Student: What is the target, and what design do we start from?

Tutor: The target is ribosome-binding factor A from Rickettsia rickettsii. Every structure and outcome here is a computer prediction, and none is a measurement.

Student: Then here is the target sequence: MKKLTKTHSHRQQKLASIINEALIEILRRGKMLDSRLFDCPLTITKVIVTTDLKIANCYFLPFNTKLTIDEIMDALNNSKNAIRNFITNKIHMKFSPDIRFHYDHGFDNAIKVAHLLKDL

And the starting design, a 66-residue minibinder: SRELREVLRVARRELRKLKRKSKNPKIIEQGRQQAAEDVLLFVEGIADAKTAKLNIRAHMDWYASQ

Backbone model:
Amino acid sequence: MKKLTKTHSHRQQKLASIINEALIEILRRGKMLDSRLFDCPLTITKVIVTTDLKIANCYFLPFNTKLTIDEIMDALNNSKNAIRNFITNKIHMKFSPDIRFHYDHGFDNAIKVAHLLKDL
Amino acid sequence: SRELREVLRVARRELRKLKRKSKNPKIIEQGRQQAAEDVLLFVEGIADAKTAKLNIRAHMDWYASQ
């Protein structure tokens, strides 16, 4: 069975890949970002772009930081315009997708399962 | 798997680079733990192999600058 949406899925995957790479780069280099992010090495786990290519849902995990999830979210939101501008300069698009950040609860679930397995 | 071997190869290479650039054993240990978690995210299917390799490179560069 042929997939009639191959071109659409390809565009989403390509854009997600470009955004994923750009996010990882600016978070490493981000002297123009909210200063709370300087000492907070974030891991980007995935980027999911909507079918209309207008929204990029970016999932993250913190590592070894004293910041709360809420503080990290605030820092990322304060940096959103700088991040969006960086991403826009990396891509050749007629429109700039809205960048939305989400804590990745999938890792929390994996840790909980690993702890349960240790108790068995 | 071939992808797991590739992710591990990147992790080992980048950690060797960190060990050469940093004289701080605490930074080196934190980098190692970070790389292990980046690999774990791939193993658990939370991040794909390309994303895992990108994160490992970015994190080790960050730790090397500390």
């Amino acid at each position: 069975m042929k997939k009639l949406t191959k071109t659409h899925s390809h565009r989403q995957q390509k854009l997600a890949s470009i955004i994923n790479e750009a996010l990882i780069e600016i978070l490493r280099r981000g002297k123009m970002l909210d200063s709370r992010l300087f000492d907070c090495p974030l891991t980007i786990t995935k980027v999911i772009v909507t079918t209309d290519l207008k929204i990029a849902n970016c999932y993250f995990l913190p590592f070894n930081t004293k910041l709360t999830i809420d503080e990290i979210m605030d820092a990322l939101n304060n940096s959103k315009n700088a991040i969006r501008n960086f991403i826009t300069n990396k891509i050749h698009m007629k429109f700039s997708p809205d960048i939305r950040f989400h804590y990745d609860h999938g890792f929390d679930n994996a840790i909980k399962v690993a702890h349960l397995l240790k108790d068995l | 798997s071939r992808e797991l071997r590739e992710v591990l190869r990147v992790a080992r290479r980048e950690l060797r680079k960190l060990k050469r650039k940093s004289k701080n054993p605490k930074i080196i240990e934190q980098g190692r733990q970070q790389a292990a978690e980046d690999v774990l995210l791939f193993v658990e299917g939370i991040a794909d192999a390309k994303t895992a390799k990108l994160n490992i490179r970015a994190h080790m560069d960050w730790y090397a600058s500390q």

How does it sit?

Tutor: It uses its second and third helices and the loop between them. Helix 2 lies against the target's Phe63, Leu61 and Phe107, and the loop covers target Thr45. Helix 3 runs past target Ser17, Asn20, Ile24 and Arg28, and hydrogen-bonds to the backbone of a target strand at Leu42 and Ile44. Each round alters the best design so far, which we call the template.

Student: Would K53E, in helix 3, be a step backward for this binder?

Tutor: No, the prediction is more like standing still. Neither lysine nor glutamate touches the target steadily here, which probably explains why reversing the charge matters so little. The template stays.

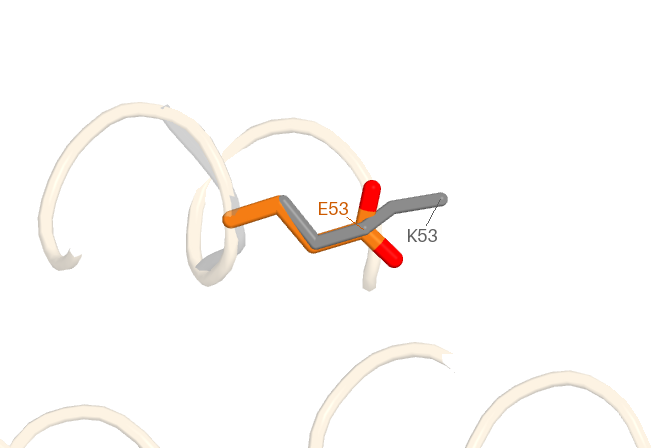
K53E has no target residue near enough to draw; in these close-ups the old side chain is gray, the new one orange and target residues blue. Throughout, dashed lines are the polar contacts of just the one model drawn; the discussion ignores those that don't recur across predictions.

Student: How would Q33N, L40A and L54A together change the interaction with the target?

Tutor: They are predicted to weaken it greatly, leaving no reliable placement for the binder. In the template, binder Gln33 rests on target Phe63, Leu40 on target Phe107, and Leu54 on target Glu21 and Ile24. Shortening all three plausibly strips packing from both helices, but we cannot single one out.

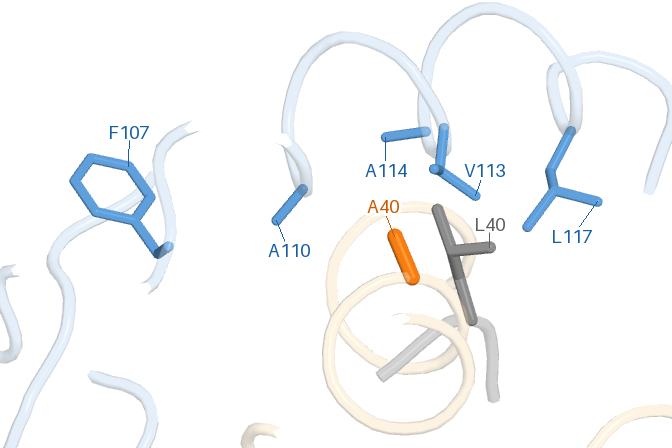
L40A with target Phe107, Ala110, Val113, Ala114 and Leu117.

Student: What is your verdict on Q34W with T51F: a help, a hindrance, or neither?

Tutor: A hindrance to predicted binding. In helix 2, Trp34 keeps the glutamine's contact with target Phe63, reaches target Pro41 and Leu42, and hydrogen-bonds to target Thr43. In helix 3, Phe51 leans on target Ser17 and Asn20, but gives up the threonine's hydrogen bond to Asn20 and its contact with target Thr45. Binder Leu41 and Asn55 also lose their packing against target Thr43. The rings may disturb a close fit, though either could be responsible.

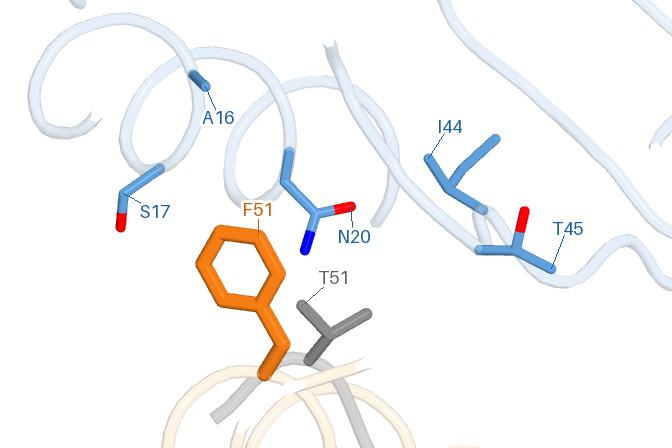
T51F with target Ala16, Ser17, Asn20, Ile44 and Thr45.

Student: Claim: the variant with E37N, L54G and A58L binds better than the template. Agree or disagree?

Tutor: Disagree; it is expected to bind far worse, and no convincing complex emerges. Binder Glu37 normally meets target Phe63, and binder Ala58 meets target Arg28. Glycine at 54 removes the side chain covering target Ile24 and tends to loosen a helix. That makes it a suspect, although the substitutions are not separated.

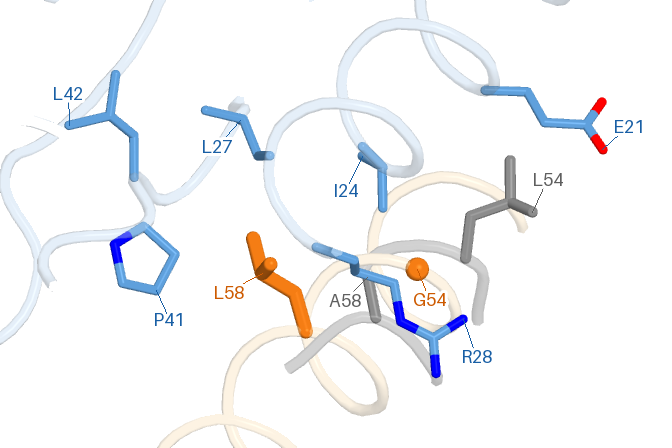
A58L and L54G with target Glu21, Ile24, Leu27, Arg28, Pro41 and Leu42.

Student: Would L54D alone be a step backward?

Tutor: Yes, predicted binding worsens drastically, again without a trustworthy pose. Aspartate would put a negative charge beside target Glu21 and replace the leucine's nonpolar cover over target Ile24. I infer that this site needs hydrophobic bulk, which would also fit the alanine and glycine variants.

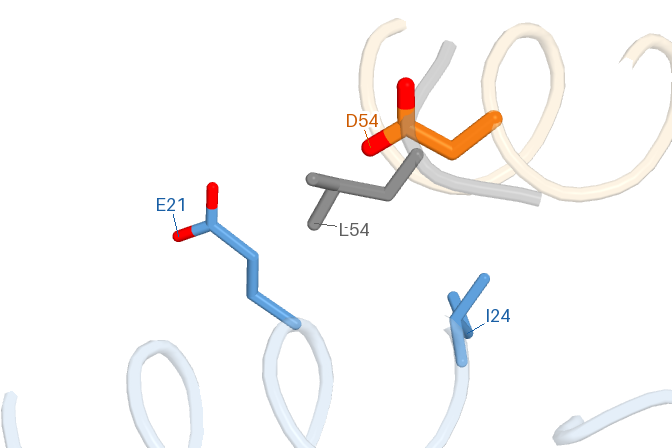
L54D with target Glu21 and Ile24.

Student: How would L8K with E37A change the interaction?

Tutor: They would strengthen it, according to the model. In helix 1, Leu8 has no lasting target contact, whereas Lys8 forms a salt bridge with target Asp119. Ala37 still touches target Phe63, now without a charge beside the ring. Binder Arg32, Gln33 and Ala36 also pick up target Leu117. Either substitution might supply the gain, and both enter the template.

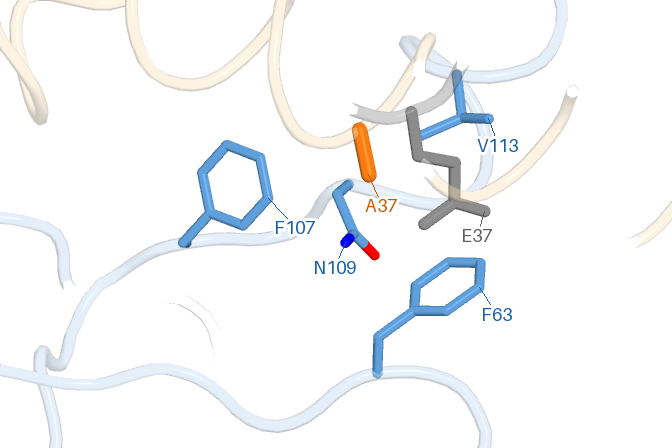
E37A with target Phe63, Phe107, Asn109 and Val113.

Student: Could you give me your verdict on D38L, in helix 2?

Tutor: A help, by the predictions. In the template, binder Asp38 hydrogen-bonds to target Thr43; leucine simply nestles against that residue. Threonine offers a methyl group as well as a hydroxyl, and covering it with leucine may cost less than stripping water from a carboxylate. Binder Ile46 gains target Gly106, and binder His59 shifts its packing toward target Arg28 and Pro41, while the salt bridge from binder Asp61 to Arg28 disappears. Leu38 is carried forward.

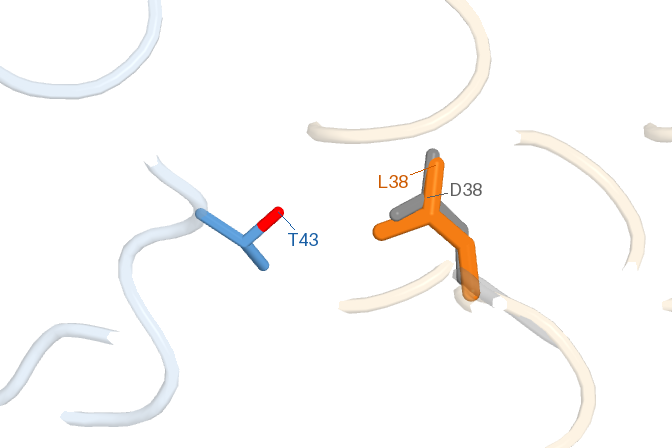
D38L with target Thr43.

Student: Claim: adding A37F, E44L and S65D makes a better binder than the template. Do you agree?

Tutor: Agree, it is predicted to bind better. Where Ala37 reaches only target Phe63, Phe37 spans target Leu61, Phe63 and Phe107. At the end of helix 2, Leu44 settles against Phe107, which the glutamate only grazes. Position 65, in helix 3, stays clear of the target either way. Fuller coverage of the hydrophobic patch is the likely reason, though the credit cannot be divided. All three join the template.

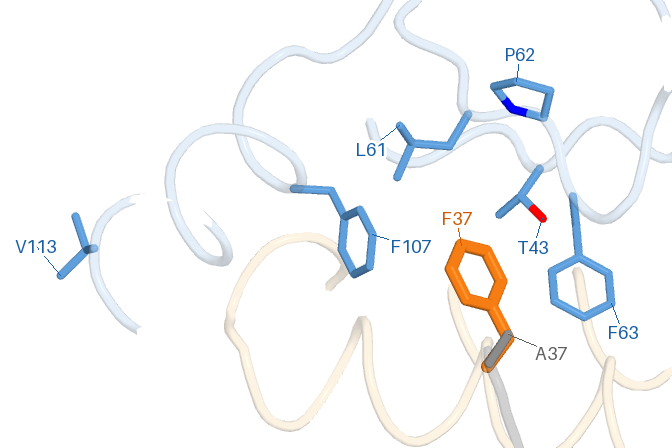
A37F with target Thr43, Leu61, Pro62, Phe63, Phe107 and Val113.

Student: Would A47R with A58Y be a step backward?

Tutor: Yes, a long one for predicted binding. In the loop, Ala47 just brushes target Thr45, and arginine finds no steady partner. Tyr58 extends beyond the alanine's contact with target Arg28 to target Ile24, Glu25 and Arg29. However, binder Phe37 loses target Phe107, Lys50 loses its hydrogen bond to target Ser17, and Thr51 loses target Thr45. The added bulk may lever the binder out of place. We keep the template.

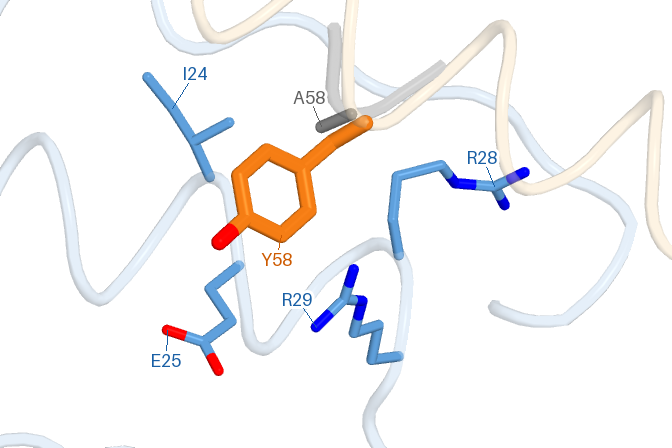
A58Y with target Ile24, Glu25, Arg28 and Arg29.

Student: How would A47W by itself change the interaction?

Tutor: It would weaken it sharply in the model. The tryptophan lies against target Thr43 and Thr45 and hydrogen-bonds to the target backbone at Ile44 and Thr45, much more than alanine does. But the whole binder shifts. Although its Trp62 gains contacts, its Phe37 leaves target Phe107, its Leu41 leaves target Leu61, and its Lys50 releases target Ser17. Position 47 seems to have room only for something small, as the arginine variant also suggests.

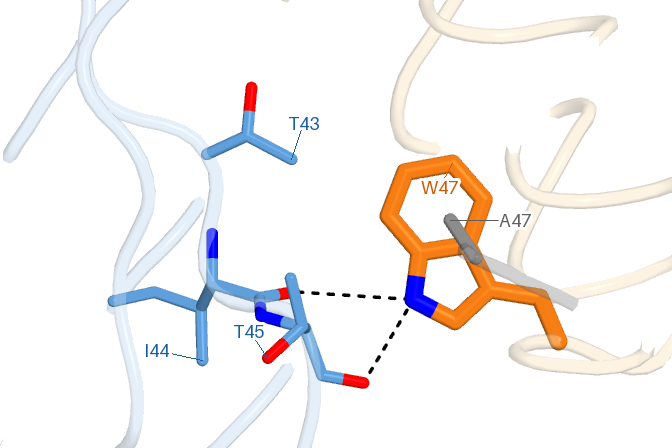
A47W with target Thr43, Ile44 and Thr45.

Student: And your verdict on N55Y, A58E and H59I, all in helix 3?

Tutor: A severe hindrance, with no dependable complex predicted. In the template, Asn55 hydrogen-bonds to the backbone of target Ile44, and His59 to the backbone of target Leu42 and to target Thr43. Isoleucine's side chain cannot make such bonds, and tyrosine is probably too long to copy asparagine. Glu58 might have paired with target Arg28, but its own effect is hidden by the others.

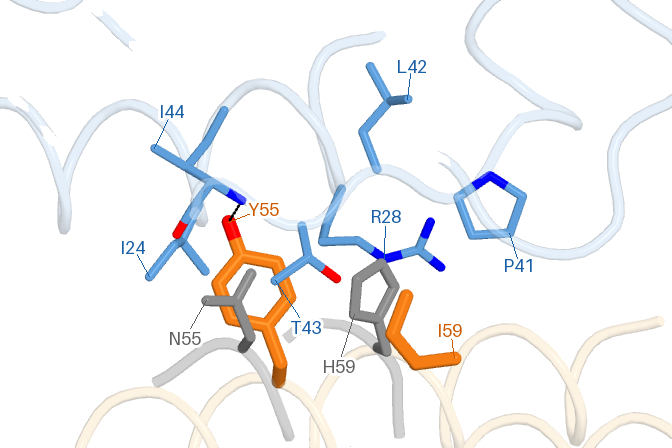
N55Y and H59I with target Ile24, Arg28, Pro41, Leu42, Thr43 and Ile44.

Student: Claim: the D61E variant outdoes the template. Agree or disagree?

Tutor: Disagree; its predicted binding is about equal. Both acids, late in helix 3, only skim target Arg29. An extra methylene at the rim apparently changes little, so Asp61 remains.

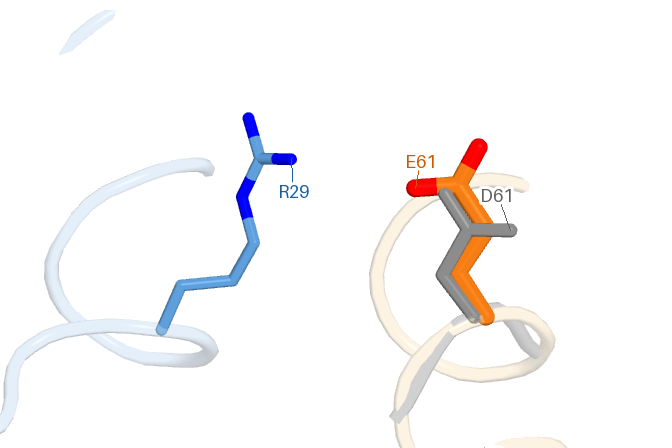
D61E with target Arg29.

Student: Would A47W paired with K50M set the binder back?

Tutor: Yes, predicted binding falls a long way. Trp47 now touches only target Thr43, and methionine cannot keep the lysine's hydrogen bond to target Ser17. Binder Thr51 loses target Asn20 and Thr45, and binder Leu44 loses target Phe107. Since A47W already fares badly alone, we learn only that K50M does not rescue it.

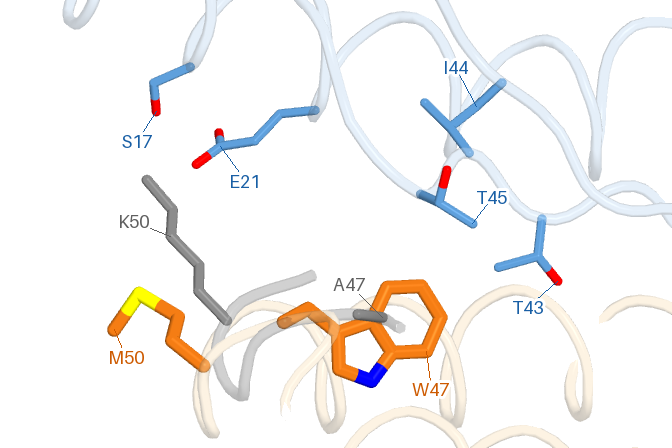
A47W and K50M with target Ser17, Glu21, Thr43, Ile44 and Thr45.

Student: How would Y63M, near the end of helix 3, change the interaction?

Tutor: It likely wouldn't change it, the model suggests. The tyrosine has only a glancing contact with target Pro41, and methionine has no consistent one. Binder Leu44 gains target Ala110 without evident benefit. This position looks peripheral, and the template is unchanged.

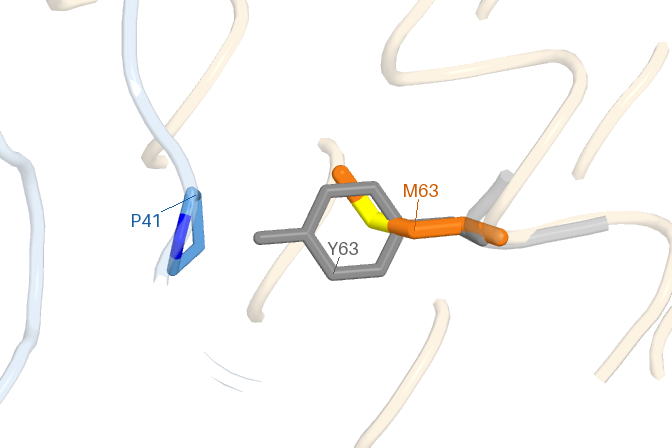
Y63M with target Pro41.

Student: Is F37L with Q66D a help, a hindrance, or neither?

Tutor: A large hindrance to expected binding. Leu37 keeps target Phe63 and Phe107 but misses target Leu61. At the binder's tip, Asp66 drops the glutamine's faint contact with target Phe38. Binder Asp65 gains a salt bridge to target Arg28, while binder His59 loses Arg28 and binder Trp62 loses Phe38. Leucine may fill the patch less well than a ring, but the terminal charge could matter too.

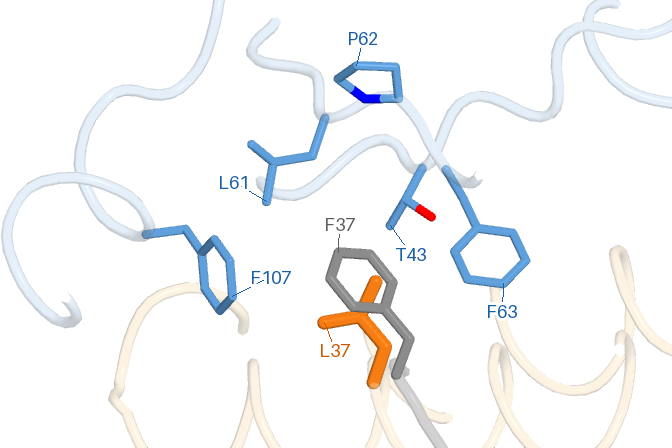
F37L with target Thr43, Leu61, Pro62, Phe63 and Phe107.

Student: Claim: Q33E with F37Y improves on the template. What do you say?

Tutor: I disagree; the two are modelled as about equal. Glu33 has a lighter hold on target Phe63 than glutamine does, and Tyr37 keeps target Phe63 and Phe107 while losing target Leu61. So losing Leu61 does not by itself explain the previous round; the aromatic ring may count for more. The template stays.

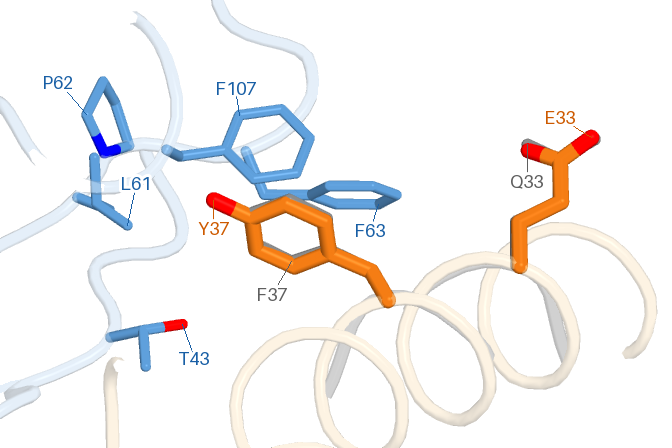
F37Y and Q33E with target Thr43, Leu61, Pro62, Phe63 and Phe107.

Student: Would L41R, K50R and L54P be a step backward?

Tutor: Yes, predicted binding is far worse, and the binder finds no credible position. Arginine at 41 would push a charge among target Thr43, Leu61 and Phe107, where leucine sits. Proline at 54 would probably kink helix 3 and uncover target Ile24. Arg50 might still reach target Ser17 as lysine does, but we cannot judge it separately.

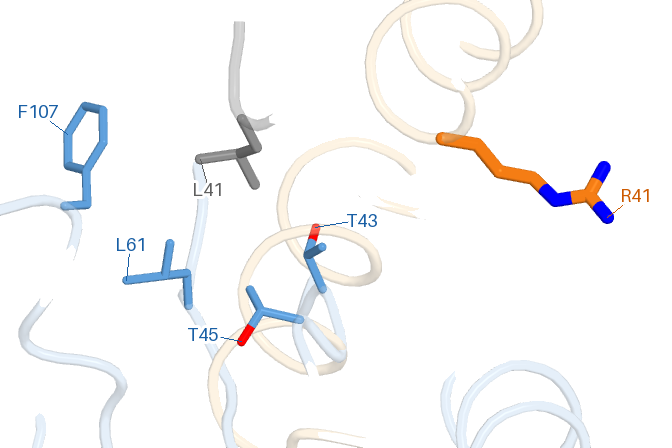
L41R, laid onto the template's pose, with target Thr43, Thr45, Leu61 and Phe107.

Student: Which design comes out best overall?

Tutor: The template from round eight, which differs from the start by L8K, E37F, D38L, E44L and S65D. Its predicted binding is far better than the starting design's, and its interface is modelled with confidence, although the Lys8 salt bridge is not among its steady contacts. Its sequence is: SRELREVKRVARRELRKLKRKSKNPKIIEQGRQQAAFLVLLFVLGIADAKTAKLNIRAHMDWYADQ

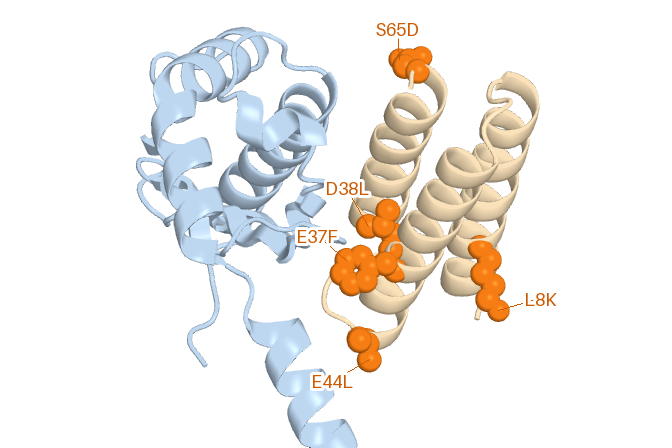
The whole final complex, with the target pale blue, the binder pale orange and the side chains that differ from the start as orange spheres.

Student: So what does this target want from a binder?

Tutor: The predictions favor a hydrophobic face over target Leu61, Phe63 and Phe107: an aromatic ring at binder position 37, leucines at 41 and 44, and Ile46 alongside. They prefer leucine to aspartate at binder position 38, against target Thr43. On helix 3, they favor keeping Leu54 over target Ile24, and Trp62 against target Arg28 and Phe38. They also favor keeping the binder's polar anchors, Lys50 to target Ser17, Thr51 to target Asn20, and Asn55 and His59 to the strand backbone, though none is changed alone. Binder positions 53, 61 and 63 tolerate the substitutions tried.

They disfavor aspartate at binder position 54, and probably shrinking that side chain. They also disfavor bulk at 47, and possibly at 58: a large residue can gain contacts of its own while the rest of the interface loses its fit.